Mutations in a minibinder against a HipA N-terminal subdomain 1 domain-containing protein

The target is a HipA N-terminal subdomain 1 domain-containing protein from Verrucomicrobiota.

Target sequence: MKKALIYQQGSLAGILEQTEGGTYQFTYTEGYHGEPVSLTMSTEKKMYHFDHFPSFLEGLLPEGERLEAFLKLCKIDRNDYFTQLLTLGEDLVGSLEVYPNYSVNRSNS

Starting binder sequence: SDETKKILEKMKAAAQMLKDAGDEKNYKAAEELIKDFEEIMSDESLSEQEREQKLYQMHKSYVRKNKVVLAYMIKELNQ

Predicted complex (target, then binder):
Amino acid sequence: MKKALIYQQGSLAGILEQTEGGTYQFTYTEGYHGEPVSLTMSTEKKMYHFDHFPSFLEGLLPEGERLEAFLKLCKIDRNDYFTQLLTLGEDLVGSLEVYPNYSVNRSNS
Amino acid sequence: SDETKKILEKMKAAAQMLKDAGDEKNYKAAEELIKDFEEIMSDESLSEQEREQKLYQMHKSYVRKNKVVLAYMIKELNQ
């Protein structure tokens, strides 16, 4: 299962997970009170499901010649949005930053 | 922990793929990232919050410097 940490304005807002079925789930972290990650994703609803790569993240990726150069340099498949997102990290348009989950499960002690 | 060991194994696999491809510059960069990760994860003096902050800063610094290594690492971590 693939996980990405989504930071909004320097604070951890939530976790994006790709399921084994290829759908996605975004969960705001407990206690997050910052700006929502999207105008349509209120922080009062903690969990969001997507049948496809979430549009609010897809819109942050490069397009055209910039995308082609990035994919060629990094040897990333055009359809591997999750790897593209994580590799771009803080170079996304807007205030969101994305990081891989290097941490061991917090409940694993 | 078991998860930390699994992450390290995947990072090392990504570095080996770079070495096998003949990309010595990026192989060396991958080894530096692995070393930094190991140092953070092995430092028992860190609280969980301090460890998470150090991992965040490590990654933030690295993303600006080496997208090719990062892409290899991410692909392995997500397998």

All structures and effects on binding described here were predicted by computation, not measured.

The first mutant was M41I, in binder helix 2, where the methionine had no steady contact with the target. Predicted binding stayed put. Isoleucine made no steady contact either, so the swap probably left the interface undisturbed. The starting design was kept.

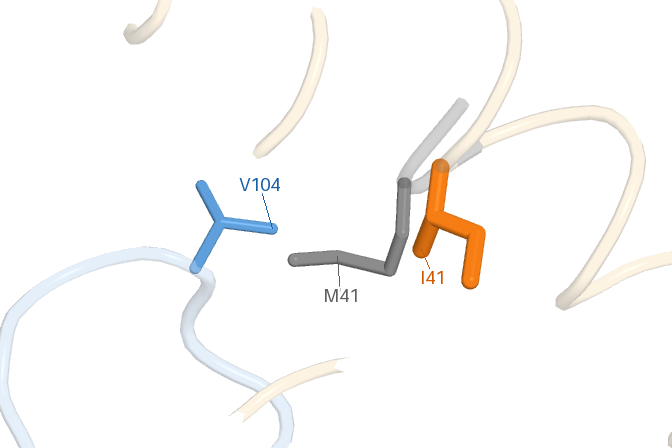
M41I near target V104, with the old side chain in gray, the new one in orange and target residues in blue. In every panel, a dashed line is a polar contact in that particular model; only those that persist from model to model count as bonds in the text.

L77N changed a helix 4 leucine that only grazed target Y102. This binder was likely looser than the best design so far and was dropped. It could not be placed on the target with confidence, leaving its contacts unknown. Asparagine is polar and a poorer helix former than leucine, so it may have unsettled the helix or its packing.

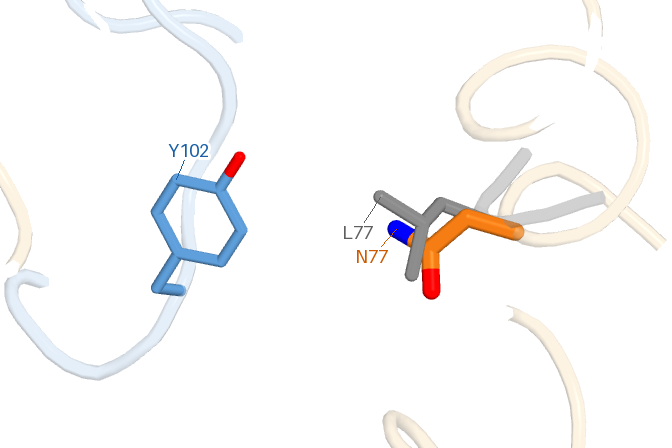
L77N beside target Y102.

H59L replaced a helix 3 histidine that packed against target Y99, P100 and Y102 and hydrogen-bonded to Y102. The H59L form was predicted to grip the target far less tightly and was discarded. No reliable binding mode emerged. Leucine has neither a flat ring nor hydrogen-bonding nitrogens, and this site plausibly needs the combination.

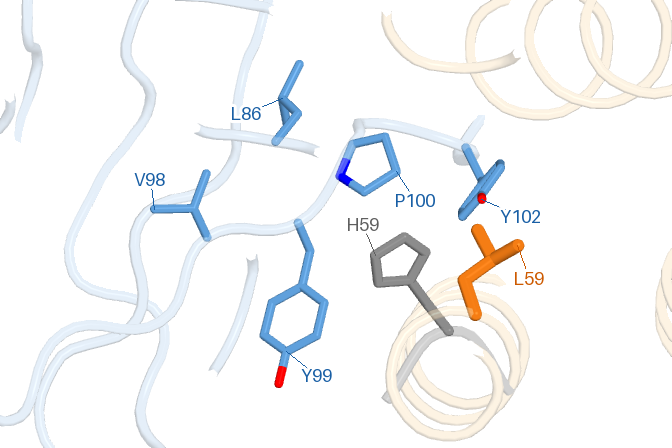
H59L, laid onto the earlier design's pose, with target L86, V98, Y99, P100 and Y102.

K67H and V68R were made together in helix 4. The lysine had packed on target T87, hydrogen-bonded to the backbone of T87 and L88, and formed a salt bridge with D91, while the valine had rested on target L73. With this pair, predicted binding weakened, and neither mutation was kept. The mutant's placement was uncertain. A shorter, mostly neutral histidine could have lost the salt bridge, or arginine could have suited the nonpolar L73 poorly, but the effects could not be separated.

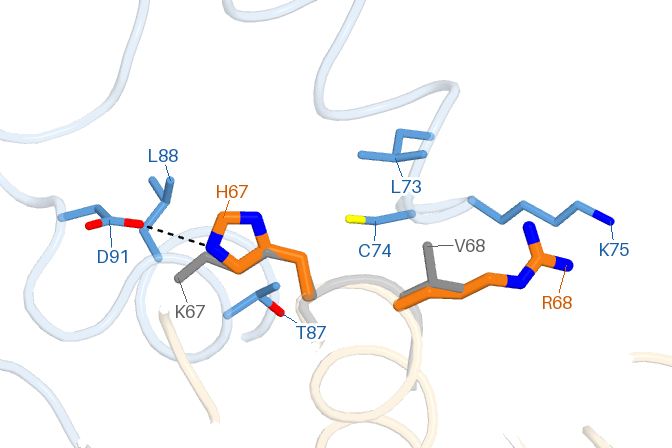
K67H and V68R with target L73, C74, T87, L88 and D91.

K75N altered a helix 4 lysine that lightly brushed the target's own K75 and T83. Against the best design so far, the mutant ranked lower for predicted binding and was set aside. Its position on the target was unresolved. Such light contacts hardly explained the drop, though asparagine may again have weakened the helix.

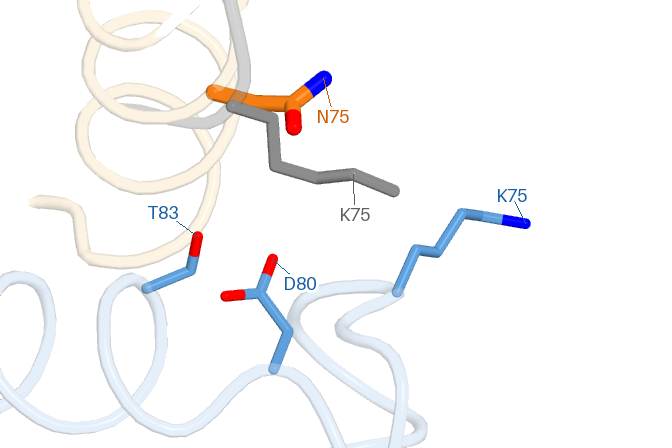
K75N near target K75, D80 and T83.

M41Y returned to the helix 2 methionine that lacked a steady target contact. Computed binding was about unchanged. The tyrosine hydrogen-bonded to the backbone of target Y102, while binder I74 gained packing on target T87 and lost it on P100. An added hydrogen bond need not help, perhaps because it replaces bonds to water. M41 was retained.

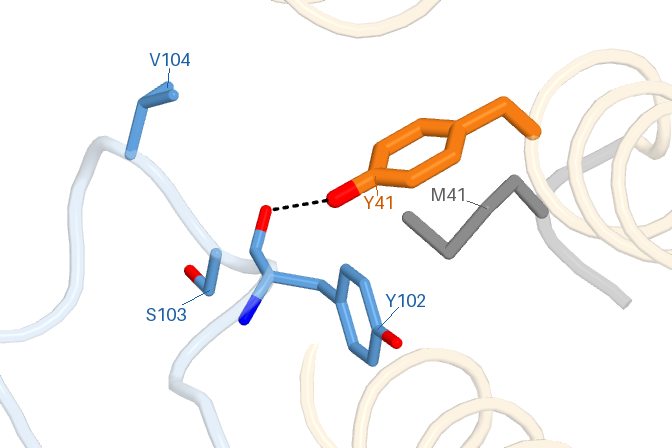
M41Y with target Y102, S103 and V104.

The next mutant combined Y56R in helix 3 with N78W in helix 4. The tyrosine had packed on target Y7 and Y99 and hydrogen-bonded to E97, and the asparagine had lain against target K2 and F82. This binder was likely tighter, and it became the best design so far.

R56 kept the packing on both target tyrosines and hydrogen-bonded to Y7, while W78 packed on target K2 and P100. Elsewhere, binder M11 reached target Y102, H59 bonded to the backbone of target L86, and V63 packed on target L88. Binder K67 lost its backbone hydrogen bonds, and I74 lost contact with target P100. Arginine can lie along aromatic rings while donating hydrogen bonds, which may suit this site, but this mutant alone could not credit either mutation.

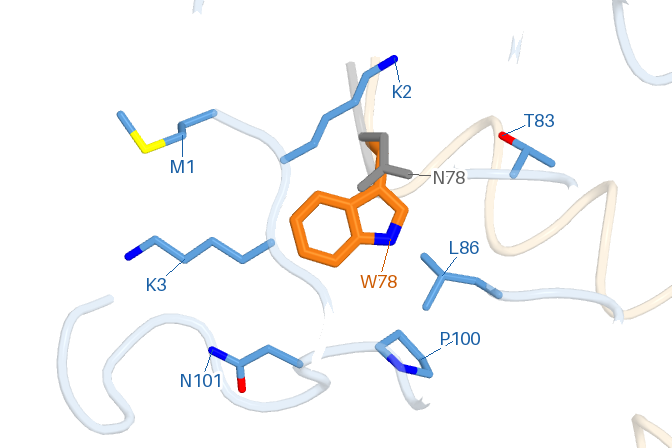
N78W with target K2, K3, T83, L86 and P100.

L55D changed a helix 3 leucine that packed on target Y102. The L55D form was expected to hold the target far more weakly and was not carried forward. Aspartate made no steady contact, and binder M11 and M58 also came away from Y102. A negative charge probably disrupted the nonpolar cluster around that ring.

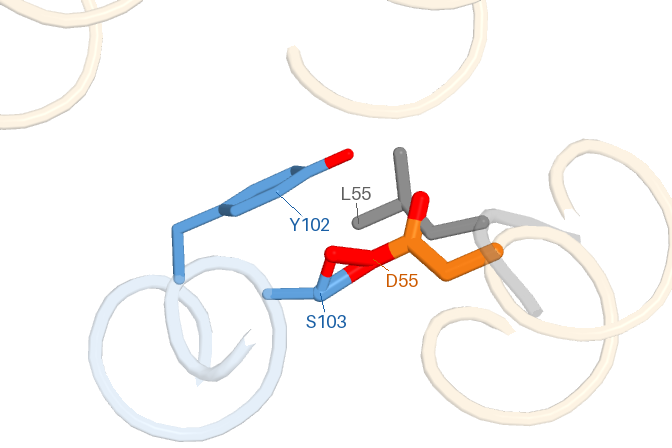
L55D with target Y102 and S103.

E3H replaced a helix 1 glutamate that lay against target V104 and N105. With E3H, predicted binding held steady. Histidine hydrogen-bonded to the backbone of target N101 and S103 and packed on S103 and V104. These contacts, near the binder's N-terminus, were perhaps too exposed to add much. E3 stayed.

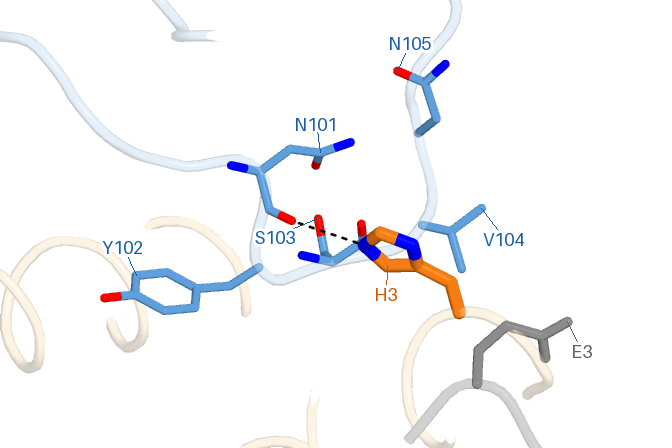
E3H with target N101, S103, V104 and N105.

V63S changed a helix 3 valine that packed on target L88 and D91. The mutant ranked higher for predicted binding and took over as the best design so far. Serine hydrogen-bonded to the backbone of target T87 and L88. Its small hydroxyl probably satisfied backbone groups that valine could only cover, while taking up little room.

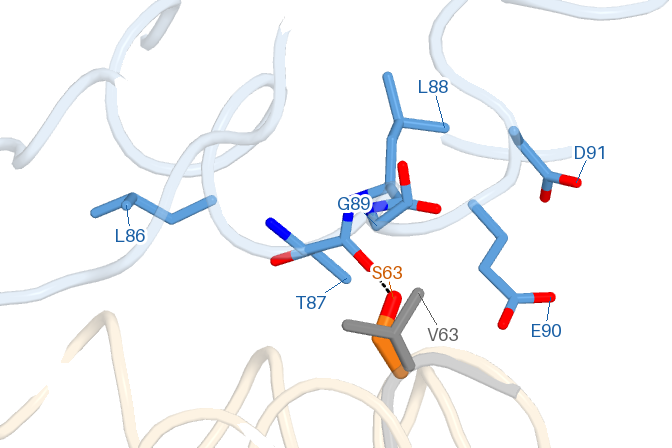
V63S beside target T87, L88, G89, E90 and D91.

R56F and H59Y were introduced together in helix 3. The arginine had packed on target Y7 and Y99 and hydrogen-bonded to Y7. The histidine had packed on target Y99, P100 and Y102 and bonded to Y102 and the L86 backbone. Predicted binding fell sharply, and both mutations were dropped.

F56 only skimmed target Y7. Y59 bonded to the backbone of target L86 and V98 and still packed on Y99 and P100, but it lost Y102, as did binder M11, F37 and M58. The larger ring may have displaced Y102, although the loss of arginine could also have accounted for the decline.

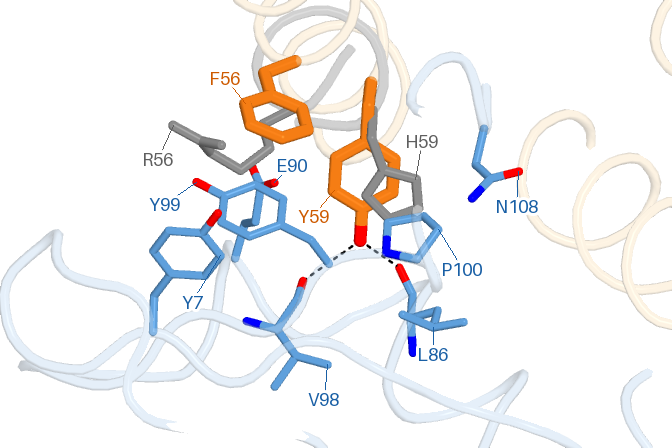
R56F and H59Y with target Y7, L86, V98, Y99 and P100.

K67R and K75Y were paired in helix 4. Binder K67 had packed on target F70, T87 and L88, bonded to the L88 backbone and formed a salt bridge with D91. Binder K75 had hydrogen-bonded to the backbone of target C74 and K75. This binder was likely looser than the best design so far and was not kept.

R67 preserved the lysine's contacts and added packing on target C74 and a bond to the T87 backbone. Y75 made no steady contact, and binder K60 left target E90. Losing the lysine at 75 was a plausible cause, consistent with K75N, but a cost from the bulkier R67 could not be excluded.

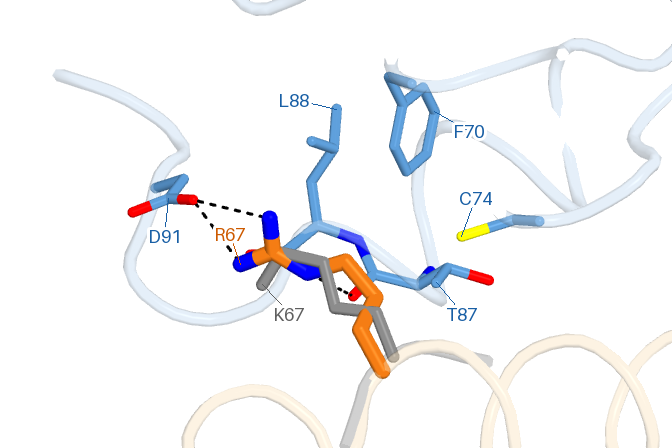
K67R with target F70, C74, T87, L88 and D91.

S63N replaced the helix 3 serine that hydrogen-bonded to the backbone of target T87 and L88. The S63N form was predicted to bind far less tightly, so serine stayed. Asparagine bonded to the same residues, but binder M11 lost target Y102 and binder E52 lost its salt bridge with target R106. The larger side chain may have shifted the binder. Together with the valine result, this suggested that the position needed to be both small and polar.

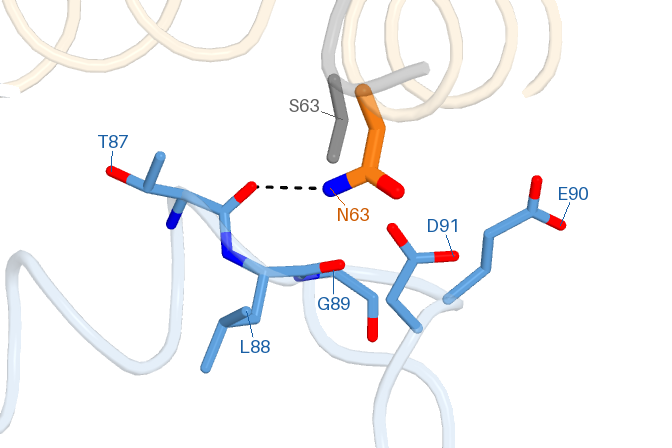
S63N beside target T87, L88, G89, E90 and D91.

W78M changed the helix 4 tryptophan that packed on target K2 and P100. With W78M, predicted binding improved greatly, making this the best design so far. Methionine packed on target K2 and L86, and binder I74 regained target P100. A slim, flexible, nonpolar chain probably fitted better than the rigid indole and left room for I74.

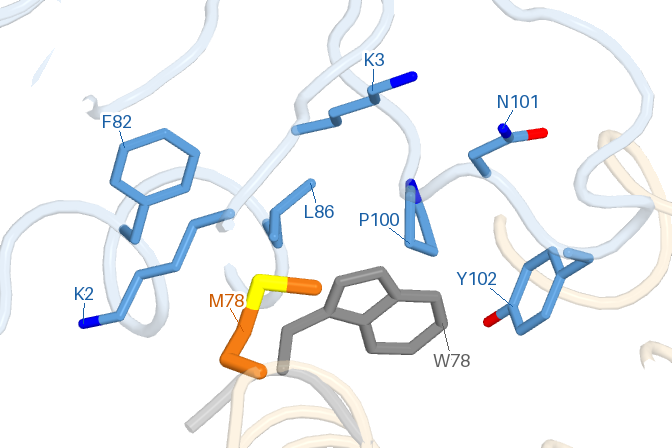
W78M with target K2, F82, L86 and P100.

E31M altered a helix 2 glutamate with no steady target contact. The mutant ranked level with the best design so far for predicted binding and was not adopted. Methionine also stayed clear of the target, which probably explained the tolerance. Binder M78 picked up target F82 without evident benefit.

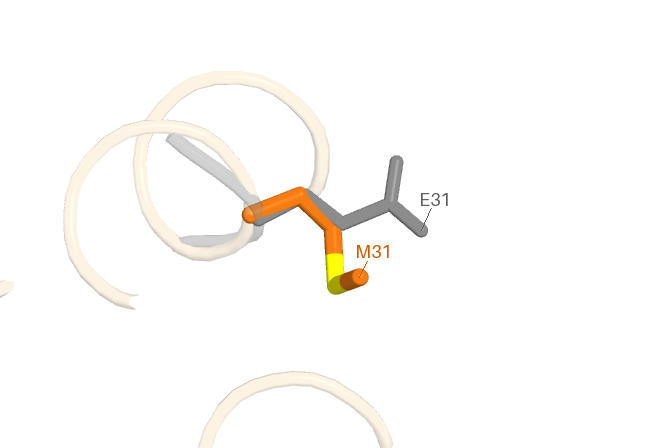
E31M, with no target residue close enough to be drawn.

R56Y restored the original tyrosine in helix 3, where arginine had packed on target Y7 and Y99 and hydrogen-bonded to Y7. Computed binding dropped steeply, and R56 was retained. Tyrosine bonded to target E97 and packed on Y99 but no longer touched Y7, and binder K67 lost its bond to the target L88 backbone. This isolated the value of arginine in this background and suggested that engaging Y7 mattered more than bonding to E97.

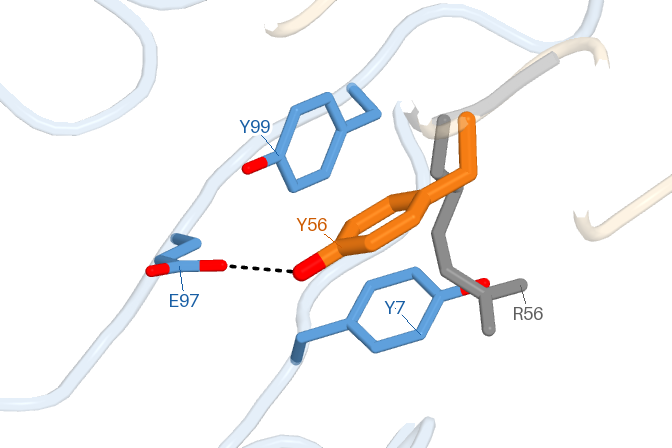
R56Y with target Y7, E97 and Y99.

E3K reversed the charge of the helix 1 glutamate, which packed on target V104. This binder was likely on par with the best design so far, which was kept. Lysine also packed on V104, and binder M78 gained target F82. As with E3H, charge seemed to matter little here.

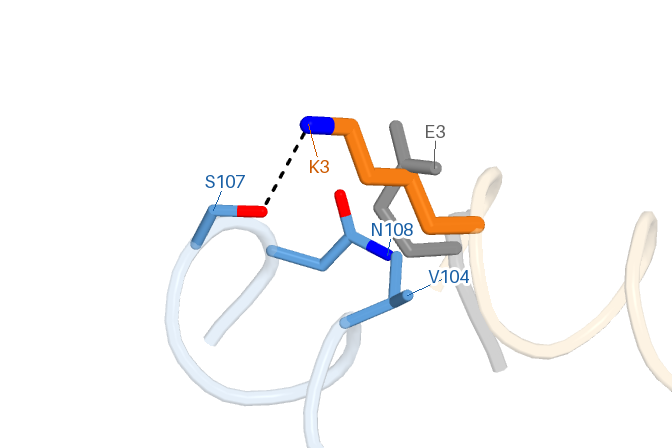
E3K with target V104, S107 and N108.

M58V shortened a helix 3 methionine that packed on target Y102. The M58V form was predicted to grip the target far less tightly and was discarded. Valine made no steady contact. Binder M11 also lost Y102, K67 lost its bond to the target L88 backbone, and binder K75 left target T83, although R64 gained packing on target E90. The short, branched side chain probably could not reach Y102 and left a gap beside it.

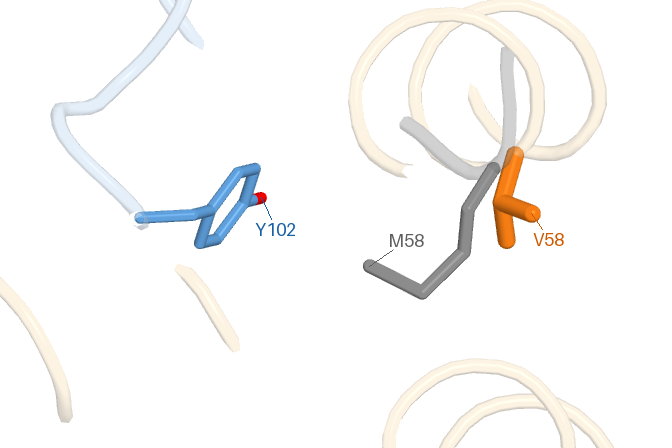
M58V beside target Y102.

The best design overall was the one produced by W78M, carrying Y56R, V63S and N78M relative to the start. Its predicted binding was far better than that of the starting design, and its interface was modelled with confidence.

Final binder sequence: SDETKKILEKMKAAAQMLKDAGDEKNYKAAEELIKDFEEIMSDESLSEQEREQKLRQMHKSYSRKNKVVLAYMIKELMQ

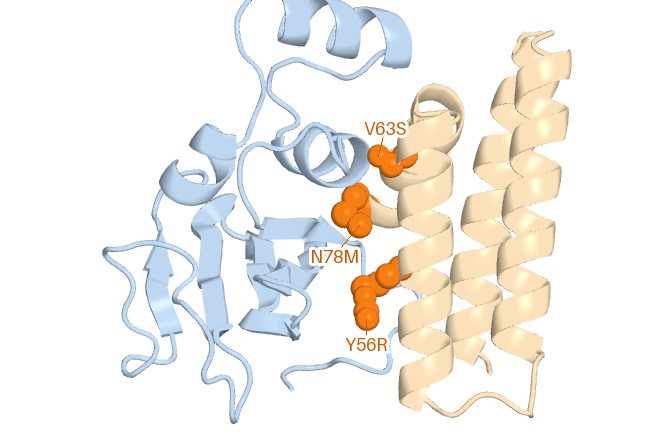
The final complex, with the target in pale blue, the binder in pale orange and side chains that differ from the start as orange spheres.

Taken together, the predictions favored a nonpolar cradle for target Y102, formed by binder I7, M11, F37, L55, M58 and L77, with H59 supplying both ring packing and hydrogen bonds. They favored arginine at binder position 56 against target Y7 and Y99, a small hydroxyl at 63 against the target backbone from T87 to G89, and a flexible nonpolar chain at 78 against target K2 and L86. Lysines were best retained at binder position 67, paired with target D91, and at 75. The final model also held salt bridges from binder E52 to target R106 and from R64 to target E90, and helix 4 packing through V68, L70, A71 and I74, none of which was tested alone.

The predictions disfavored charge or shortened side chains in the Y102 cradle, replacement of H59, aromatic residues at binder position 56, valine or asparagine at 63, asparagine at 75 or 77, and tryptophan in place of methionine at 78. Binder positions 3, 31 and 41 tolerated the mutations tried, and extra hydrogen bonds at 3 and 41 brought no predicted gain.